# Changing a nanobody's interface with a PilZ domain-containing protein

The target was a PilZ domain-containing protein from Alphaproteobacteria.

Target sequence: MRKIDTNKANYVGLDQRLSPRSDVYCRLPFVLPDGRQEMCTCVNISADGLLMRYERGLEPGDLVIFRMPIVGRITAKVIWSLGGKTGVQFDRMIGVEDYLPMIRAMGARGDLN

Starting nanobody, numbered sequentially along the chain: EVQLVESGGGLVQPGGSLTLSCAASGFTISNYIVAWYRQAPGKKRELVAGVFDGNEGDYMDSVKGRFTISRDNAKNSVYLQMNSLRAEDTAVYYCAASRGVTMNGNYWGQGTLVTVSS

In silico complex, binder last:
């Protein structure tokens, strides 16, 4: 019997805090699985992953490396890719001390005060 | 109890239409990214369509223009309208919901069978 991915015993529904998503619209350098450096457009982000536009095919399971403001290099795994949009999961949570400054650098141009 | 329940599958002739429903209970589906997957016998499960942050759907190339995904927050449900069905669309269709920007590992329905034949 093949297992089903409904075995997450720690459902996010048991934790009433949602991972907040921030809408950004930010060009972001990243490294493809073959080592080439490319640019994507990050359209939203949370502490544990991001949604980007990038038109070349990526496969679930591929590893990519982003160069994030503040955070620096972070590895992510492709979870899904559809219609030129790709969702990735970071290999670690971005801590709150880095997350807010990162979001400001990515999208808060002109409204920092 | 948290559940996703798909319905609306069935047997349909090529060129026909079906509407699949995905009803959520025990949680508010409008807070989730929702996607439809399908799996034909002997094939990998594939992502067919999804709604991420708004009401706009994204689609795999082979169904674009034929399938439409939509939300109905009042009914706590998501739908997949499937038009111009082809034999290649025959599969079990699964609804999945994810809280984060990833579609990984949250809630899945049991699936509803769509057969396009005759």
């Amino acid at each position: 019997m093949r297992k089903i991915d409904t075995n997450k015993a720690n459902y996010v529904g048991l934790d009433q805090r949602l991972s907040p998503r921030s809408d950004v619209y930010c060009r972001l350098p990243f490294v493809l699985p073959d080592g080439r450096q490319e640019m994507c457009t990050c359209v939203n982000i949370s502490a544990d992953g991001l949604l980007m536009r990038y038109e070349r095919g990526l496969e679930p399971g591929d590893l990519v490396i982003f160069r994030m403001p503040i955070v620096g290099r972070i590895t992510a795994k492709v979870i899904w890719s559809l219609g030129g949009k790709t969702g990735v999961q970071f290999d670690r949570m971005i801590g709150v001390e880095d997350y807010l400054p990162m979001i400001r650098a990515m999208g808060a141009r002109g409204d920092l005060n | 109890e948290v559940q996703l329940v798909e319905s609306g599958g069935g047997l349909v002739q090529p060129g026909g239409s079906l509407t699949l429903s995905c009803a959520a209970s025990g949680f508010t589906i409008s807070n989730y990214i929702v996607a439809w997957y399908r799996q034909a016998p002997g094939k990998k499960r594939e992502l067919v369509a999804g709604v991420f942050d708004g009401n706009e759907g994204d689609y795999m190339d082979s169904v674009k223009g034929r399938f439409t995904i939509s939300r109905d927050n009042a009914k706590n449900s998501v739908y997949l309208q499937m038009n111009s069905l082809r034999a290649e669309d025959t599969a079990v269709y699964y609804c999945a919901a994810s809280r984060g920007v990833t579609m990984n590992g949250n809630y899945w329905g049991q699936g509803t069978l769509v057969t396009v034949s005759s």

Every structure and outcome here reflects how a prediction model saw the interface, and none was measured in a lab.

## V101->I

The change V101->I, in the nanobody's CDR3 loop, was predicted to be harmless but no help. Valine rested against target R21, N44, G49 and L50. Isoleucine, one carbon larger, traded G49 for I45 and L51 as the pose shifted, and kept a backbone hydrogen bond to target W80. The starting sequence remained the working design.

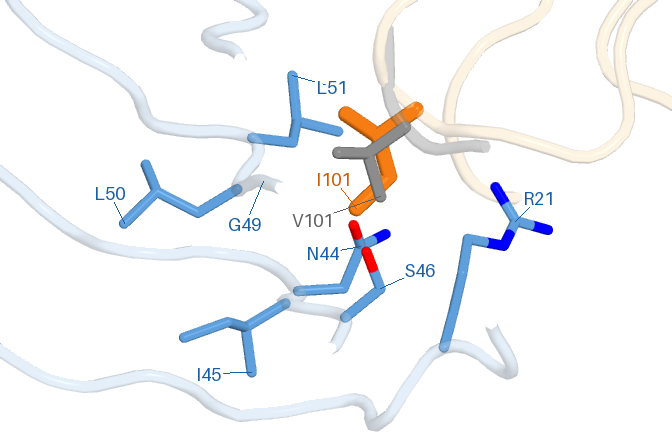
V101->I beside target R21, N44, I45, L50 and L51, with the old side chain in gray, the new one in orange and target residues in blue. In every panel, a dashed line is a polar contact in that particular model; only those that persist from model to model count as bonds in the text.

## G50->Q / R99->T

Pairing G50->Q in CDR2 with R99->T in CDR3 weakened predicted binding. G50 had only grazed target L82, while R99 lay against target L18 and made a backbone hydrogen bond to R21. The variant could not be placed reliably. Glutamine may have crowded the interface, or threonine may have lacked arginine's reach, but the pair could not separate these possibilities.

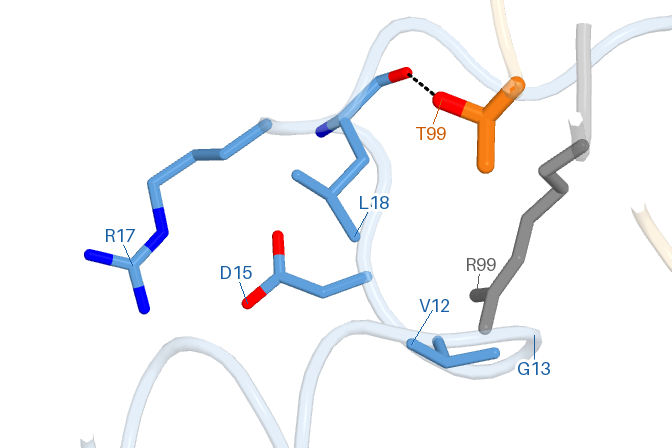
R99->T near target D15, R17 and L18.

## D53->I

With D53->I in CDR2, the nanobody underperformed in silico. The aspartate had made only marginal contact with target N44, yet replacing it left the binding pose uncertain. A branched, hydrophobic side chain may have been a poor match for this polar patch.

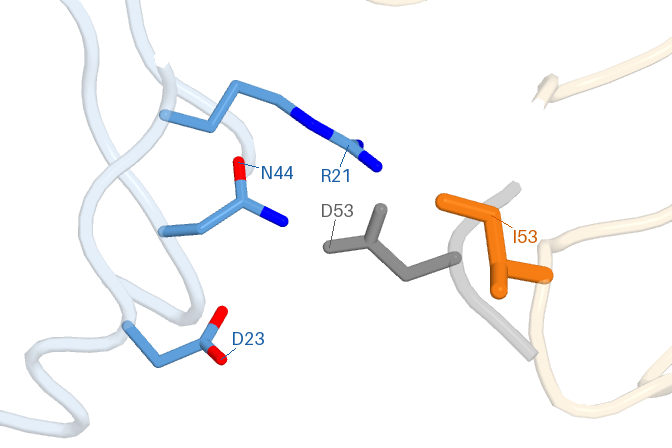
D53->I with target R21, D23 and N44.

## D58->S

The modelled interface improved with D58->S in CDR2. Aspartate had touched target L82 and formed a salt bridge with K85. Serine kept the L82 contact and hydrogen-bonded to K85 instead.

As the pose adjusted, nanobody E56 took over the salt bridge and D53 met target V43. The smaller residue may have let the loop settle while a neighbour supplied the charge. This variant became the working design.

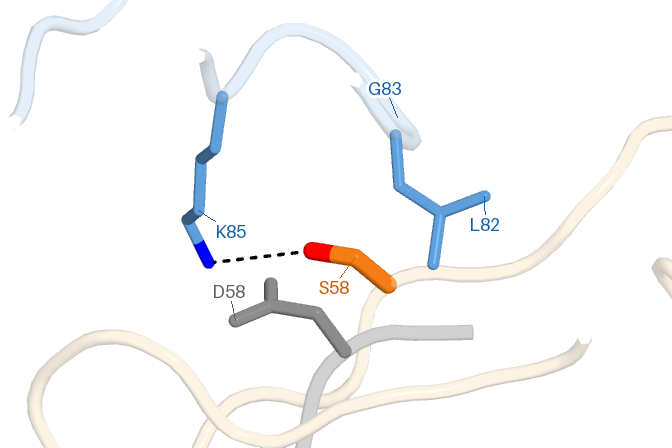
D58->S next to target L82, G83 and K85.

## F52->I / V101->H

Predicted binding was much weaker after F52->I in CDR2 and V101->H in CDR3. F52 had lain against target W80, L82 and K85, and V101 against target G49, L50 and L51. No dependable pose emerged for the variant. Losing the broad aromatic ring, or putting polar histidine into a largely nonpolar site, could each have been responsible.

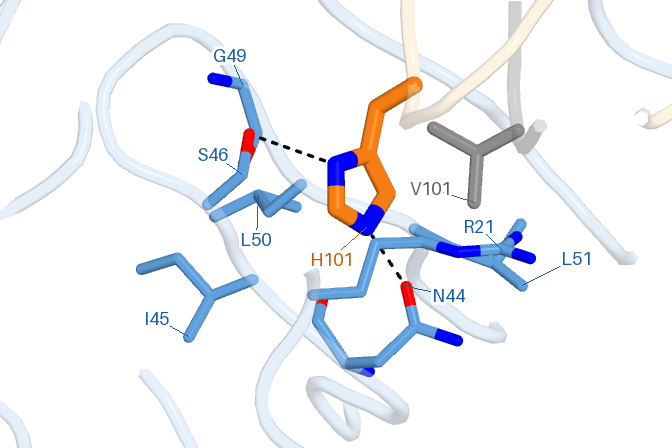
V101->H among target R21, N44, G49, L50 and L51.

## S58->Y

The CDR2 change S58->Y was predicted to be very harmful. Serine had fitted beside target L82 while hydrogen-bonding to K85, but with tyrosine the complex had no well-defined arrangement. Both side chains carry a hydroxyl, but tyrosine holds it at the end of a large ring, which probably needed more room than the site offered.

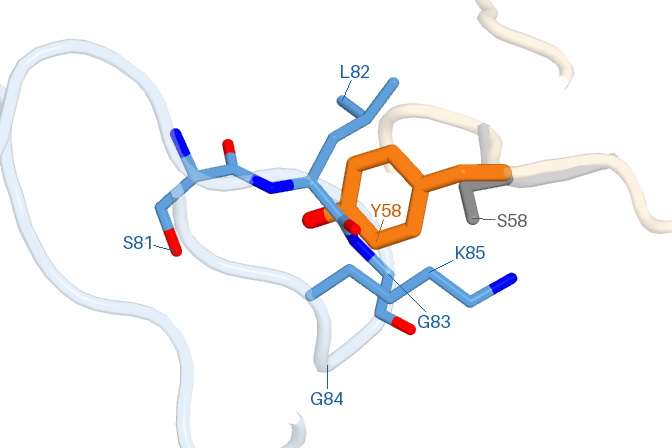
S58->Y laid onto the earlier design's pose, near target L82, G83 and K85.

## V101->I with S58 in place

Repeating V101->I in CDR3 left predicted binding about the same. Isoleucine gave up target G49 and reached R21, N44 and I45, but the pose moved and nanobody D53 lost touch with target V43. The gains and losses may have cancelled, and the working design kept valine.

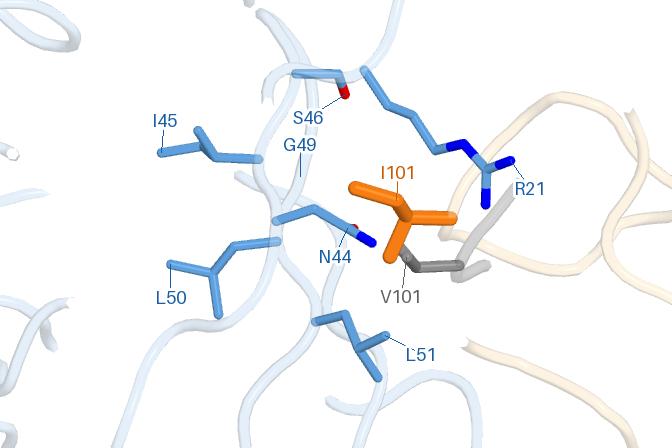
V101->I with target R21, N44, I45, G49, L50 and L51.

## T102->Q

The modelled interface deteriorated with T102->Q in CDR3. Glutamine preserved threonine's contact with target Q89 and, in a shifted pose, added a hydrogen bond to target D48. These contacts did not explain the decline. In general, a new hydrogen bond need not be a net gain, since both partners must give up bonds to water.

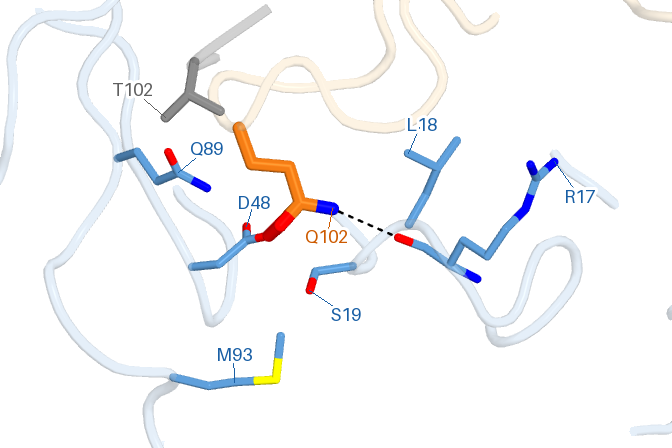
T102->Q near target D48 and Q89, with the old binder laid onto the new pose.

## S58->Y / G100->P

A variant combining S58->Y in CDR2 with G100->P in CDR3 underperformed badly in silico. S58 had engaged target L82 and K85, G100 had brushed target R21, and the new contacts were too uncertain to read. Proline can restrict a loop that glycine leaves flexible, but tyrosine alone had already caused a large drop, so proline's share was unknown.

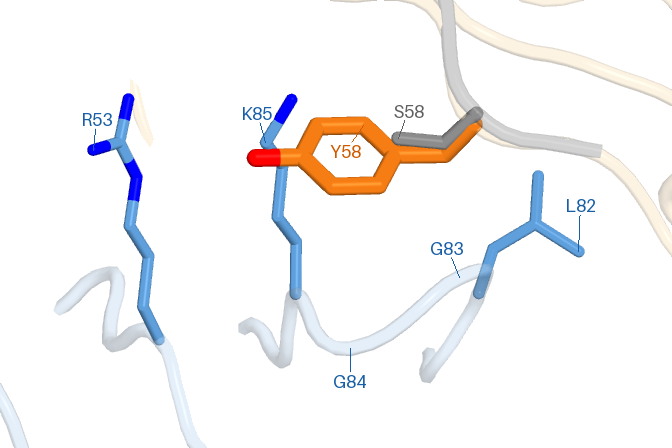
S58->Y beside target R53, L82 and K85, with the variant laid onto the earlier design's pose.

## Y59->Q / T102->Y

Together, Y59->Q in CDR2 and T102->Y in CDR3 made predicted binding far weaker. Y59 had lightly touched target L82 and G83, and T102 had leaned on target Q89. The prediction gave no trustworthy placement for the variant. One loop lost an aromatic ring while the other gained one, and either change could have disturbed the fit.

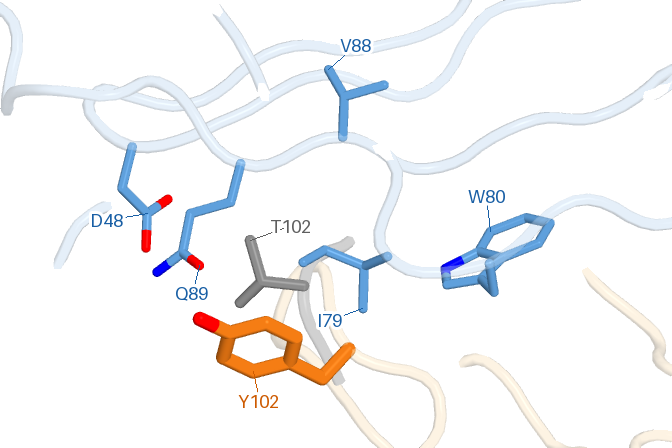
T102->Y laid onto the earlier design's pose, among target D48, I79, W80, V88 and Q89.

## G100->S / M103->L

With G100->S and M103->L, both in CDR3, the variant outperformed the working design in silico. Where glycine had skimmed target R21, serine formed a hydrogen bond to target D48. Leucine maintained methionine's contact with target W80. The pose also moved, bringing nanobody I33 against target R21 and V101 against target N44.

Both new residues are less flexible than those they replaced, which may have steadied the loop. Neither was tested alone, and both were carried forward.

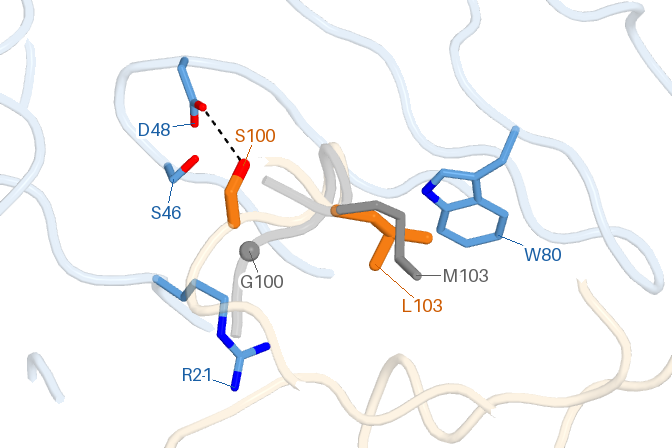
G100->S / M103->L with target R21, S46, D48 and W80.

## V101->I with S100 and L103 in place

In the revised CDR3, V101->I was predicted to be neutral. Isoleucine kept all of valine's partners and added target R21 and I45. However, its neighbours S100 and T102 both lost their interactions with target D48 as the pose shifted, possibly offsetting the extra packing. The change was not kept.

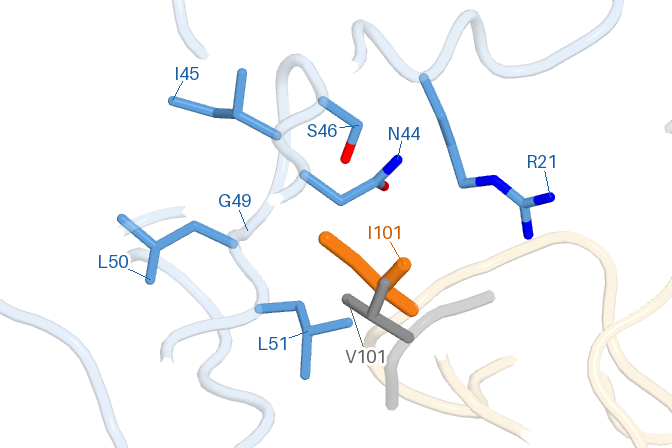
V101->I alongside target R21, N44, I45, L50 and L51.

## T102->L

Predicted binding grew stronger with T102->L in CDR3. Threonine had touched target D48 and Q89, whereas leucine lay against V88 and Q89. Nanobody F52 also gained contact with target K85, and V101 with target R21.

The gain came despite nanobody E56 losing its salt bridge to K85, S100 its hydrogen bond to D48, and D53 its contact with L51. Given the earlier glutamine result, this site seemed to favor moderate hydrophobic bulk over an added polar bond. L102 joined the working design.

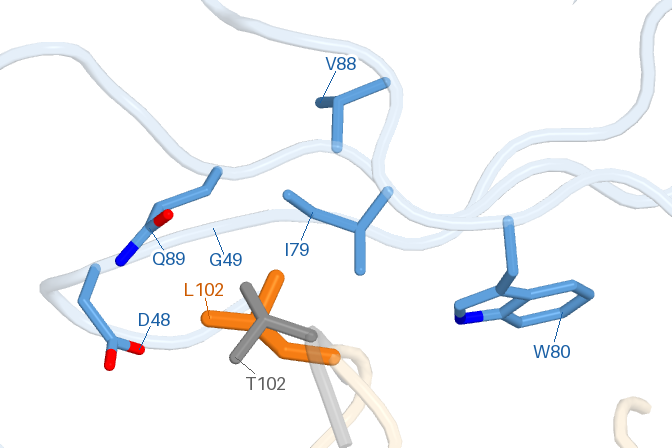
T102->L near target D48, V88 and Q89.

## G57->A / V101->I

The combination of G57->A in CDR2 and V101->I in CDR3 was predicted to be helpful. Position 57 made no consistent target contact before or after, while isoleucine exchanged target G49 for I45 and S46.

In the shifted pose, nanobody D53 left target V43 and formed a salt bridge with R21 and a hydrogen bond with N44, though it also approached the negatively charged D23. Nanobody S58 lost its hydrogen bond to target K85, and L102 its contact with target V88.

Isoleucine alone had been neutral in earlier backgrounds, so alanine may have helped by restraining CDR2. It was never tested separately, however, and L102 may have altered isoleucine's effect. Both changes entered the working design.

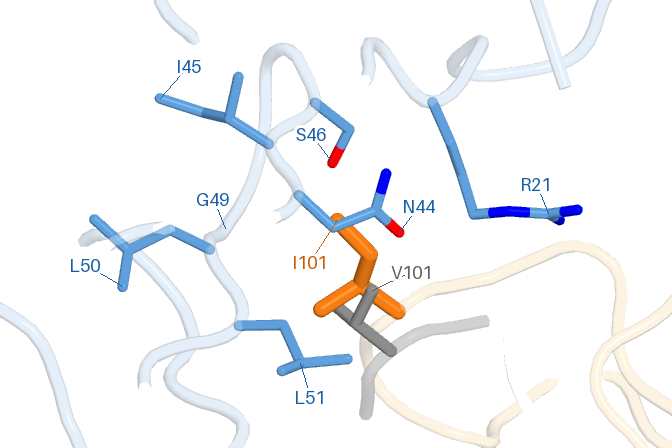
V101->I among target R21, N44, I45, S46, L50 and L51.

## D53->P

Introducing D53->P into CDR2 weakened predicted binding. Proline could form neither the salt bridge to target R21 nor the hydrogen bond to N44, and it only brushed R21. Nanobody I33, F52 and I101 lost contact with target R21, L82 and S46 respectively, although E56 gained contact with target K85. Any relief from repulsion near target D23 was apparently too small to compensate, and aspartate stayed.

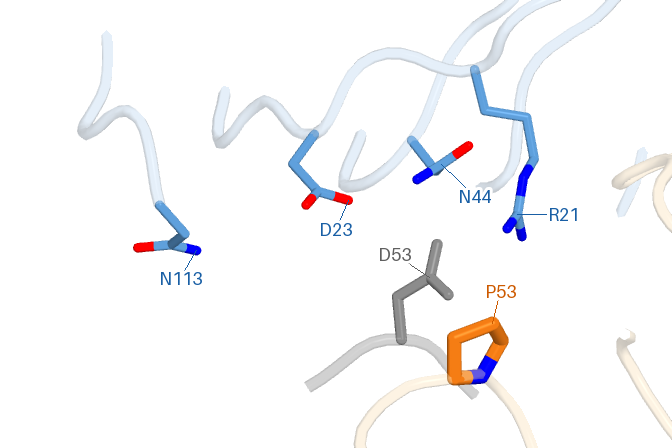
D53->P beside target R21, D23 and N44.

## F52->Q / Y59->W

The modelled interface deteriorated sharply with F52->Q and Y59->W, both in CDR2. Phenylalanine had spanned target L51, W80, L82 and K85, whereas glutamine scarcely reached L51. Position 59 kept its backbone-to-backbone hydrogen bond with target G83. As the pose moved, nanobody N31 and D53 lost their hydrogen bonds to target R21 and N44 respectively. The missing phenyl ring was the likelier cause, though an effect of tryptophan could not be excluded.

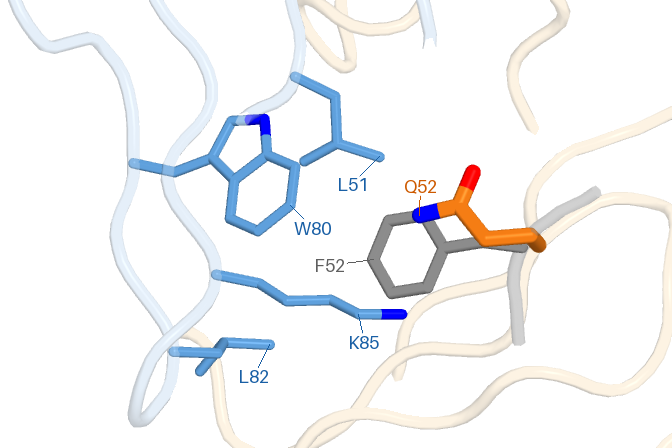
F52->Q with target L51, W80, L82 and K85.

## The final design

The best design carried G57->A / D58->S / G100->S / V101->I / T102->L / M103->L. It far outperformed the starting nanobody in silico, and its interface was predicted with confidence.

Final sequence: EVQLVESGGGLVQPGGSLTLSCAASGFTISNYIVAWYRQAPGKKRELVAGVFDGNEASYMDSVKGRFTISRDNAKNSVYLQMNSLRAEDTAVYYCAASRSILLNGNYWGQGTLVTVSS

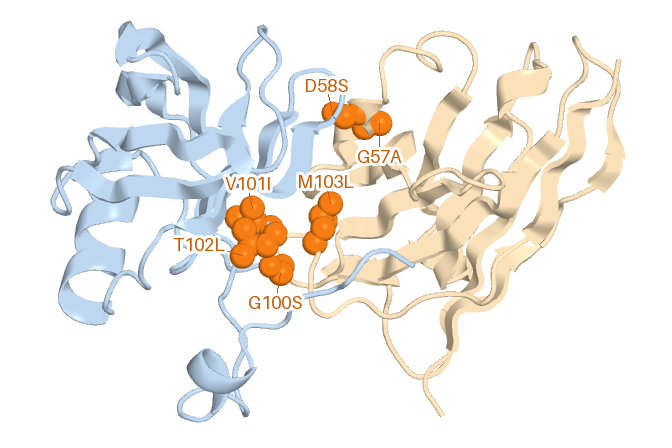
The whole final complex, with the target in pale blue, the nanobody in pale orange and side chains that differ from the start as orange spheres.

## What this target wants from a binder

The predictions favored hydrophobic cover around target W80 and L82, supplied by an aromatic F52, framework L47 and CDR3 L103. Nanobody position 101 suited valine or isoleucine, which sat against target L50 and L51 and made a backbone hydrogen bond to W80. At position 102, beside target Q89, leucine was preferred to threonine or glutamine.

Around that core, the favored design used polar contacts. Nanobody D53 paired with target R21 and N44, E56 with target R53 and K85, and a small serine at 58 fitted beside target L82. Backbone hydrogen bonds linked nanobody N31 and R99 to target R21, and Y59 to target G83.

The predictions argued against tyrosine at 58, isoleucine or proline at 53, and glutamine at 102. Replacing F52, or introducing H101 or Y102, also looked risky, though that evidence came only from paired changes. Extra contacts at one position did not guarantee stronger predicted binding, so each change is best judged across the whole interface.